The target is 4-hydroxybenzoate synthetase from Legionella, or possibly one domain of it. The site is a largely helical surface bordered by loops and a strand, and the binder is an antibody Fv.

Target sequence: MSIDIAHLLQAHHNPPDNLLPWLTHQASLTDKLQALSGDAELVVLKQYWTAPNWWDKHTLGISEKPILHREILMSSHQIPCWYARTIVPEHTYQASHRFFNRLTQESLGVIIFNEPRIKRVQLVNYQITSQCIEYHWLNPFLVLKKEEQFWARLSIFNTDVMFNFYLIEILLPGLMRVSA

Starting binder: VH: EVKLHQSGAELVNPGASVKISCKAPGYIFNLHYLEWVKQRPGHGLEWIGEIYAPNDRKNYNEKFKDKATFTADTSSNTAYMQLSSLTSDDSAVYYCAKYGFDYWGQGTTVTVSS VL: DIELTQSPSSMYASLGERVTITCKASQDIYNYLNWFQQKPGKSPKTLIYHAKKLLDGVPSRFSGSGSGQDYSLIISSLEFEDMGIYYCLQDDKNPVTFGGGTKLELK

The predicted pose of the binder on its target:
């Protein structure tokens, strides 16, 4: 199922030129960060099974429960570069559980591009404003200004048994400071 | 260090049952499959099966589906394997391990008296 | 079931020697191949996971290589504490299966 991007693109704003290479990057963002800044540090903020929330249902079209939420913060030189959330329906998890159990040990962005049985089938990027639910996910790590805007990458991945899982990455201001 | 702590050695009669425990840290128990392995001299290692406690999912090797039963106690972060209808062929060292087999328990020796 | 064929079944090697142990799978296992060591009376100690990744605390003289069906464990310079039995295992598909082992002895 494709995500309906029309409601994700509520305004036609072009991303800053310096973010565009990050927003459109087809390979591992973690490897790109490591190459450019010399340091990529992942912290798992939370990983838990839950019922799909409003955002999961309406943005991703997920209706079944439980789903896995995995939230991470990627930093370079102790400066936050992006927040990410991985969303995995249980049936997807169990059908490929050997892959998904690696997530507690490894970055999804690194391991997914070395797994030939998993393909990214959709990548969209979009602007996040204070009117978006995702904006408020950032409160624990940023002092949010009402007019401040962020950009997100939303990926749909498909497994070899044709089940989907989802990754959203919200780029933070520190990314431009460490990536020159 | 990561530690998987198994219950102690068991000496049991043929036909009886035994229950082996494996206590794991919460960050293992609540996130990973726990694996069960049998080792006998001359027979190598055999995978018995696995349990994913968060969702109570169990996968058994067909060879052991009528021998082993997995349960878990989420309040104590402890997985259990019950072996039933014991015979001398069940005399072995039994291990629990974390998914990926990066950490192993110390082993539980089961001896079925002849 | 995926069969793992481990070679050699036993070997002698001298201190400082480069040692290579192989493991061949009956089908592609997509790098879901682990290597572990077991000493007499001890529990297994994992060295390499996912074909090539060195577990924390394992000496850098150990490495893994290979892909598809063909995998190797390499000890670049053998030390006395490396004596024991080495096993491969695959955890790509159930049932998880093990190689027959390689006994490594000092020459």
């Amino acid at each position: 199922m494709s995500i309906d991007i029309a409601h994700l693109l509520q305004a036609h704003h072009n991303p800053p030129d310096n973010l565009l290479p990050w927003l459109t990057h087809q390979a591992s963002l973690t490897d790109k960060l490591q190459a450019l800044s010399g340091d990529a540090e992942l912290v798992v903020l939370k990983q838990y099974w839950t019922a799909p929330n409003w955002w999961d249902k309406h943005t991703l079209g997920i209706s079944e429960k439980p789903i896995l939420h995995r939230e991470i913060l990627m930093s370079s030189h102790q400066i936050p570069c992006w927040y990410a959330r991985t969303i995995v329906p249980e049936h997807t998890y169990q059908a490929s559980h050997r892959f998904f159990n690696r997530l507690t040990q490894e970055s999804l962005g690194v391991i997914i591009f070395n797994e030939p049985r998993i393909k990214r089938v959709q990548l969209v990027n979009y602007q996040i404003t204070s009117q978006c639910i995702e904006y408020h996910w950032l409160n624990p790590f940023l002092v949010l200004k009402k007019e401040e805007q962020f950009w997100a990458r939303l990926s749909i991945f498909n497994t070899d048994v044709m089940f989907n899982f989802y990754l959203i990455e919200i780029l933070l201001p520190g990314l431009m400071r460490v990536s020159a | 260090e990561v530690k998987l702590h198994q219950s102690g050695a068991e000496l049991v009669n043929p036909g009886a049952s035994v229950k082996i425990s494996c206590k794991a840290p919460g960050y293992i128990f609540n996130l990973h499959y726990l694996e069960w392995v049998k080792q006998r001299p001359g027979h190598g290692l055999e995978w018995i099966g696995e349990i994913y406690a968060p969702n109570d999912r169990k996968n058994y090797n067909e060879k052991f589906k009528d021998k082993a039963t997995f349960t878990a106690d989420t309040s104590s972060n402890t997985a259990y394997m019950q072996l039933s209808s014991l015979t001398s062929d069940d005399s072995a060292v039994y291990y629990c391990a974390k998914y990926g087999f990066d950490y192993w328990g110390q082993g539980t020796t089961v001896t079925v008296s002849s | 079931d995926i069969e793992l064929t481990q070679s050699p079944s036993s070997m002698y090697a001298s201190l400082g020697e480069r040692v290579t142990i192989t493991c061949k799978a009956s089908q592609d296992i997509y790098n879901y191949l682990n290597w572990f060591q077991q000493k007499p009376g001890k529990s297994p100690k994992t060295l390499i996971y996912h074909a090539k990744k060195l577990l924390d605390g394992v000496p850098s003289r150990f490495s893994g290589s290979g892909s598809g069906q063909d995998y190797s464990l390499i000890i670049s310079s053998l030390e006395f504490e490396d004596m024991g039995i080495y096993y491969c295992l695959q955890d790509d598909k159930n049932p998880v299966t093990f190689g027959g082992g390689t006994k490594l002895e000092l020459k």

Numbering runs sequentially along each chain. H: and L: mark the binder's heavy and light chains, and residues without a prefix belong to the target. Every structure and binding outcome here is a prediction from modeling, not a measurement. Each step mutates the template, the best design so far, and is compared with it.

Does H:E50Q/H:N55W enhance binding to the target? No, it is predicted to reduce binding sharply. In CDR-H2, H:E50 hydrogen-bonds to H97 and forms a salt bridge with R98, while H:N55 lies against W49 and hydrogen-bonds to E90. The variant cannot be placed reliably. Lost charge or added bulk could be responsible.

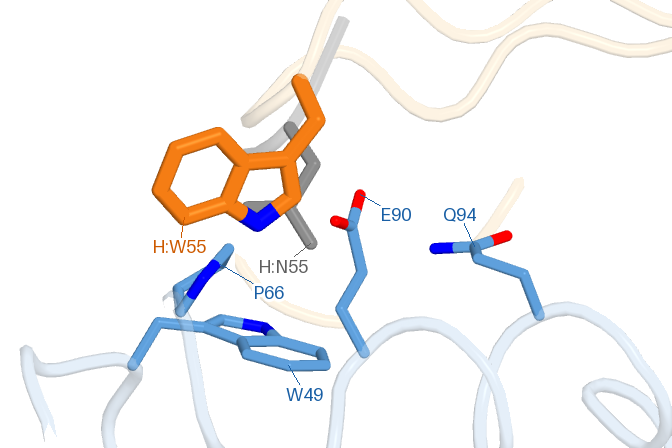
H:N55W beside W49, P66, E90 and Q94, with the old side chain gray, the new one orange and target residues blue. Here and below, any dashes link polar atoms that lie close in one sampled model; the text counts only contacts that most of the models share.

Would ordering H:Y33N give me a better binder? No, a far worse one is expected. This CDR-H1 tyrosine rests on H97, hydrogen-bonds to Q94 and makes a backbone hydrogen bond with N101. Asparagine yields no dependable binding arrangement, perhaps because it is too short to fill the space.

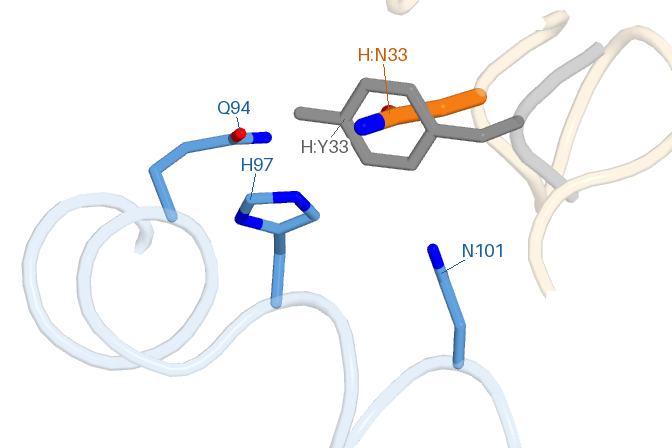
H:Y33N with Q94, H97 and N101.

After H:R57I/L:D91Y, how well does the binder bind? Probably better than before. In CDR-H2, isoleucine gives up arginine's salt bridge with E90 but fits against E90 and Q94. In CDR-L3, tyrosine keeps aspartate's contact and backbone hydrogen bond with R98. Elsewhere, H:L31 gains a backbone hydrogen bond with N101, and H:K98 bonds to Q105. A closer fit may outweigh the lost charges, though neither mutation can be credited alone. Both enter the template.

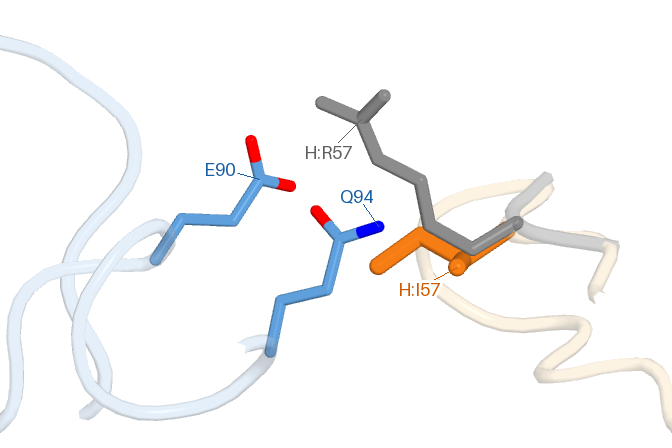
H:R57I with E90 and Q94.

Does H:Y33E enhance binding? No, predicted binding is about the same. Glutamate keeps the contact with H97 and hydrogen-bonds to N101 in place of the backbone bond, while H:K98 loses Q105. A ring seems dispensable here if the side chain has enough reach and a polar tip. The template keeps tyrosine.

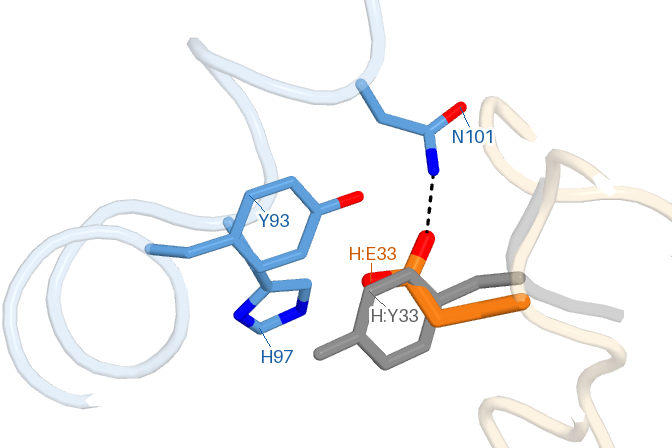
H:Y33E with Y93, H97 and N101.

Would ordering L:Y32Q give me a better binder? No, it is predicted to be much worse. This CDR-L1 tyrosine lies against R98 and R102 and hydrogen-bonds to R102 and E115. With glutamine, the model finds no trustworthy complex. Glutamine can hydrogen-bond but probably cannot replace the broad aromatic face that suits arginines.

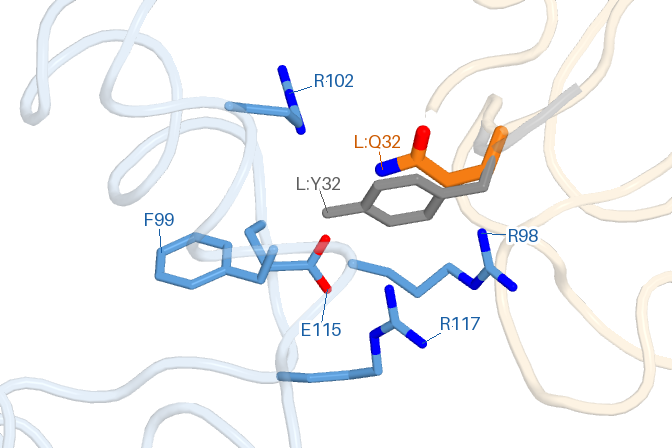
L:Y32Q with R98, F99, R102, E115 and R117.

After H:L31N, how well does the binder bind? Probably better than before. The CDR-H1 leucine touches Q47 and T104 and makes a backbone hydrogen bond with N101. Asparagine keeps all but the Q47 contact. A small polar residue may suit these polar neighbors, but the contacts do not explain the gain. H:N31 joins the template.

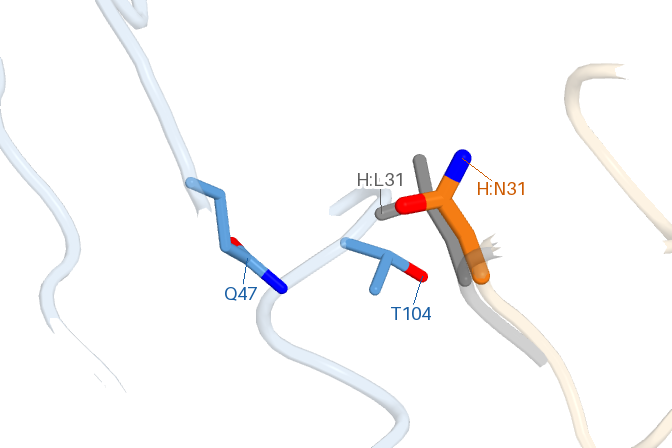
H:L31N with Q47 and T104.

Does H:Y33V enhance binding? No, a large drop is predicted. In this template the tyrosine's contact is with H97, and valine leaves the placement uncertain. Like asparagine, it may lack the reach that tyrosine and glutamate share.

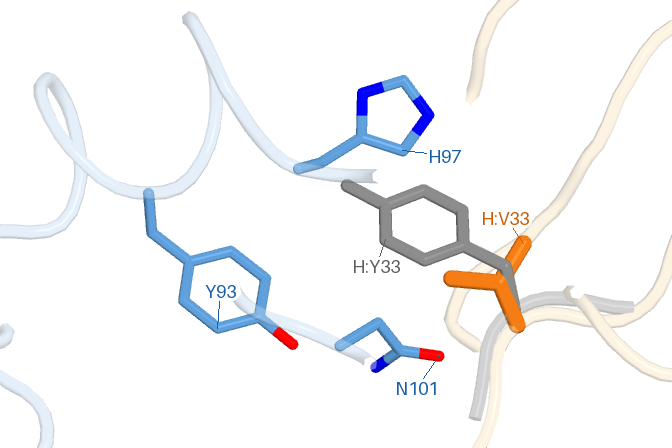
H:Y33V laid onto the earlier design's pose, with Y93, H97 and N101.

Would ordering H:E35K/H:F101H give me a better binder? No, the prediction is a far worse one. In CDR-H1, H:E35 forms a salt bridge with R98, whereas lysine finds no lasting partner. In CDR-H3, H:F101 only grazes R98, and histidine instead touches and hydrogen-bonds to Q105. The binder shifts, losing the H:E50 bridge to R98, the H:N31 backbone bond with N101 and the H:K98 bond to Q105. Repulsion between the new lysine and R98 is a plausible cause, though it is not tested alone.

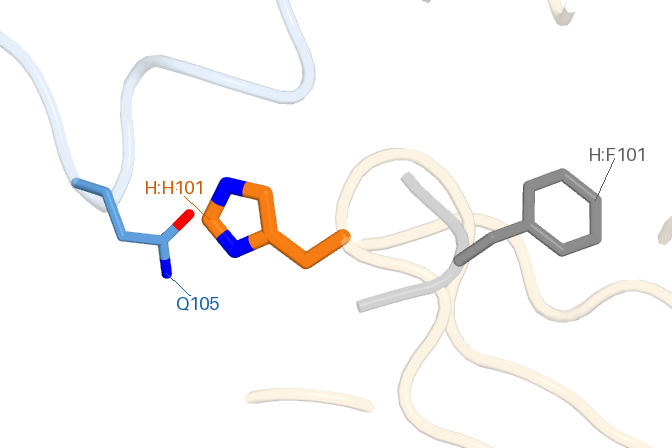
H:F101H with Q105, the old binder laid onto the new pose.

After H:F101L/L:Y32T, how well does the binder bind? Probably far less well, and no convincing complex emerges. H:F101 hardly meets R98, whereas L:Y32 engages R98, R102 and E115. The earlier glutamine result casts suspicion on losing the tyrosine, but H:F101L may contribute.

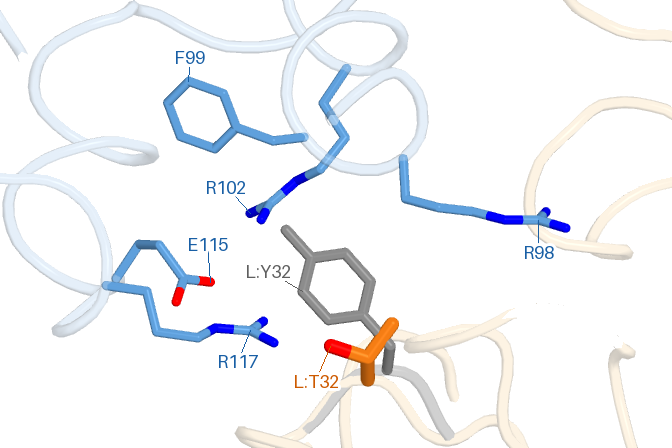
L:Y32T with R98, F99, R102, E115 and R117.

Does H:N55V/L:N94L enhance binding? No, it greatly reduces predicted binding. Valine keeps W49 and adds P66 but loses the hydrogen bond to E90. In CDR-L3, leucine trades asparagine's hydrogen bond to R98 for contact with H97. H:Y99 also meets H97, and L:D92 gains a salt bridge and backbone bond with R98. However, H:E35 and H:E50 both lose R98, and H:K98 loses Q105. The new contacts apparently cannot repay the disruption around R98.

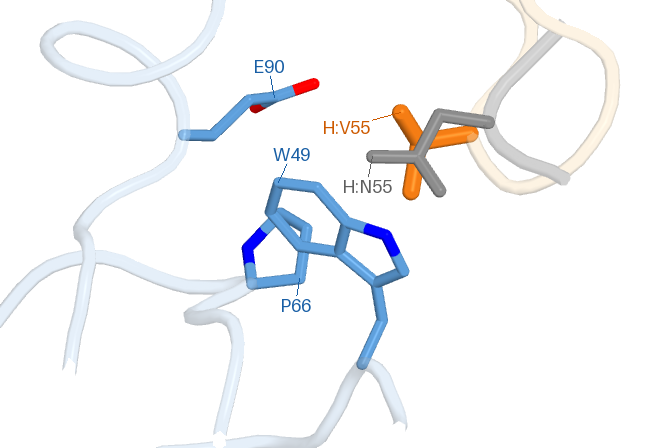
H:N55V with W49, P66 and E90.

Would ordering L:Y32Q, now alongside H:N31, give me a better binder? No, again a much worse one is expected, with no reliable placement. The heavy-chain change evidently does not make up for tyrosine's hold on R98, R102 and E115.

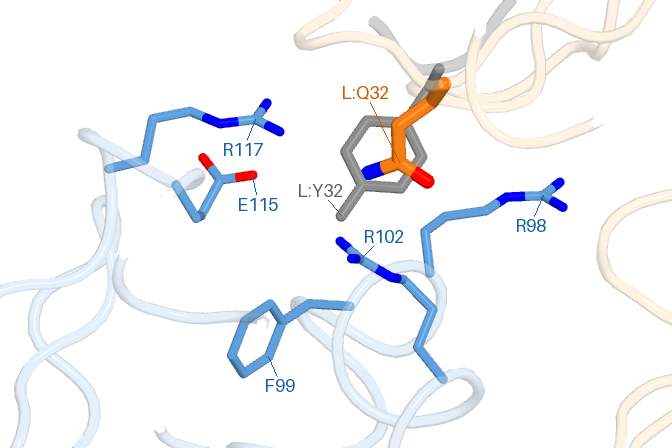
L:Y32Q with R98, F99, R102, E115 and R117.

After H:E35Q/H:E50R, how well does the binder bind? Probably much less well. Both glutamates pair with R98, and H:E50 also bonds to H97. The variant has no credible bound arrangement, plausibly because it turns an acidic patch positive right beside an arginine.

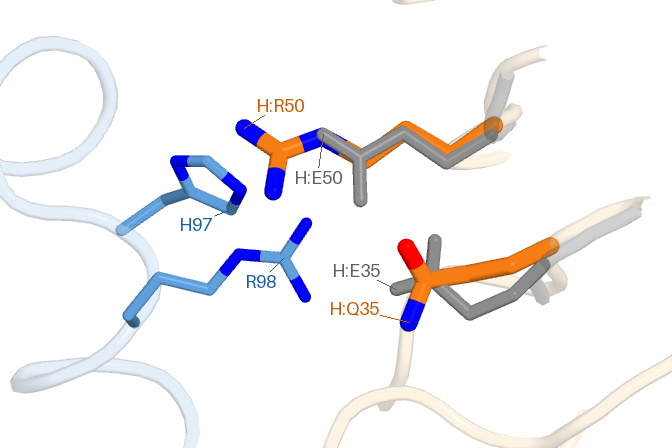
H:E35Q/H:E50R laid onto the earlier design's pose, with H97 and R98.

Does H:P54I/H:N55A enhance binding? No, it is predicted to reduce binding. In CDR-H2, H:P54 brushes W49, while H:N55 lies against W49 and bonds to E90. Neither replacement keeps a consistent target contact. Alanine may be too small, and removing proline may alter the loop.

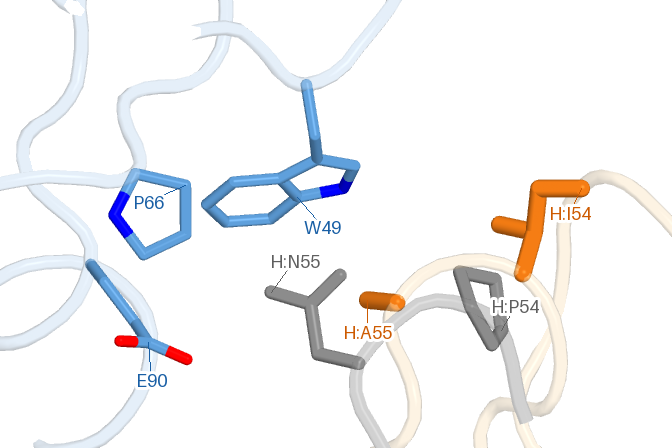
H:P54I/H:N55A with W49, P66 and E90.

Would ordering H:Y33F/L:Y30T give me a better binder? No, a far worse one is predicted, and its position is unresolved. Phenylalanine retains the ring that meets H97 but lacks a polar tip. In CDR-L1, threonine removes the ring lying against P116 and R117. Either loss could matter.

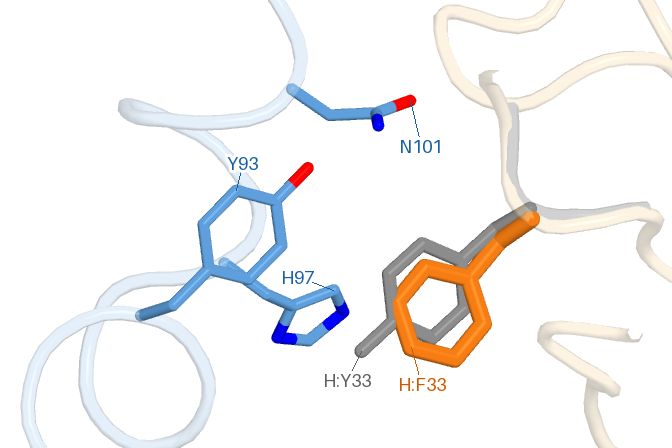
H:Y33F laid onto the earlier design's pose, with Y93, H97 and N101.

After L:Y30I/L:Y91R, how well does the binder bind? Probably far less well, with no dependable complex to inspect. Isoleucine replaces the flat surface against P116 and R117. Arginine puts a positive charge where L:Y91 touches R98 and makes a backbone bond with it. Poorer fit and repulsion are both plausible.

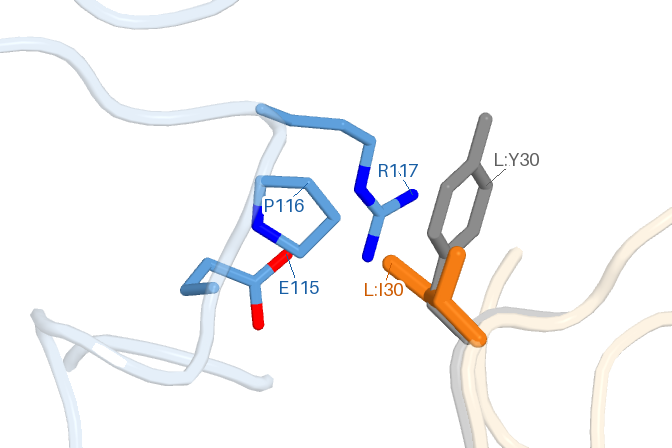
L:Y30I laid onto the earlier design's pose, with E115, P116 and R117.

Does H:N55L/H:Y99E enhance binding? Yes, it is predicted to. Leucine gives up the hydrogen bond to E90 but nestles against W49, P66 and E90. In CDR-H3, H:Y99 lies against R98, N101 and R102 and bonds to the R98 backbone. Glutamate instead touches H97 and N101 and hydrogen-bonds to H97. L:Y32 adds close contact with E115, while H:N31 loses N101 and T104, and H:K98 loses Q105. Leucine may fill its nonpolar niche better, and an acid may suit the basic surroundings, but their shares cannot be separated. Both are carried forward.

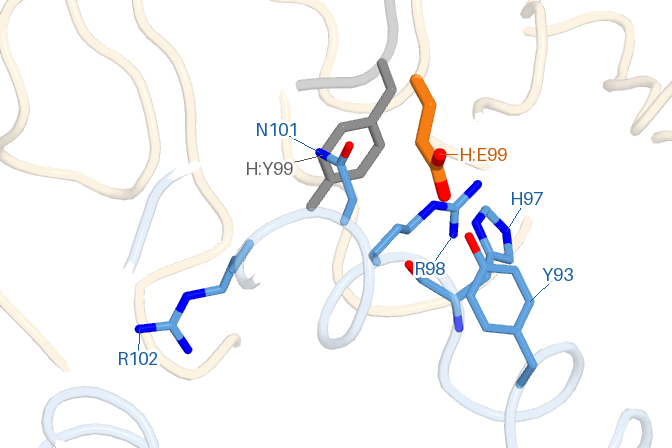
H:Y99E with Y93, H97, R98, N101 and R102.

The best design is therefore H:L31N/H:N55L/H:R57I/H:Y99E/L:D91Y. It is predicted to bind far better than the starting binder, and its interface is modeled with confidence.

Final binder: VH: EVKLHQSGAELVNPGASVKISCKAPGYIFNNHYLEWVKQRPGHGLEWIGEIYAPLDIKNYNEKFKDKATFTADTSSNTAYMQLSSLTSDDSAVYYCAKEGFDYWGQGTTVTVSS VL: DIELTQSPSSMYASLGERVTITCKASQDIYNYLNWFQQKPGKSPKTLIYHAKKLLDGVPSRFSGSGSGQDYSLIISSLEFEDMGIYYCLQYDKNPVTFGGGTKLELK

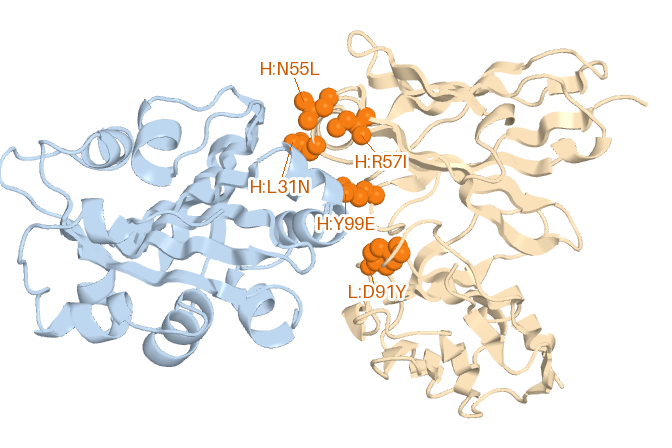
The final complex, with the target pale blue, the binder pale orange and side chains that differ from the start as orange spheres.

The predictions favor an acidic, polar setting for R98, with H:E35 and H:E50 forming salt bridges and L:N94 a hydrogen bond. They favor tyrosine at L:32, between R98, R102 and E115, and a long, polar-tipped side chain at H:33 against H97, either tyrosine or glutamate. Asparagine is preferred to leucine at H:31, although it ends without a clear target contact.

With less certainty, because the mutations come in pairs, they favor leucine at H:55 by W49 and P66, isoleucine at H:57 by E90 and Q94, glutamate at H:99 by H97, and tyrosines at L:30 by P116 and L:91 by R98. Other contacts persist but are never varied, including H:H32 with N101, H:Y52 with W49 and Y93, L:H50 with R102, L:K53 with E106 and L:D92 with R117.

The modeling argues against new positive charge near R98, removal of its acidic partners, short side chains at H:33 and loss of the CDR-L1 rings.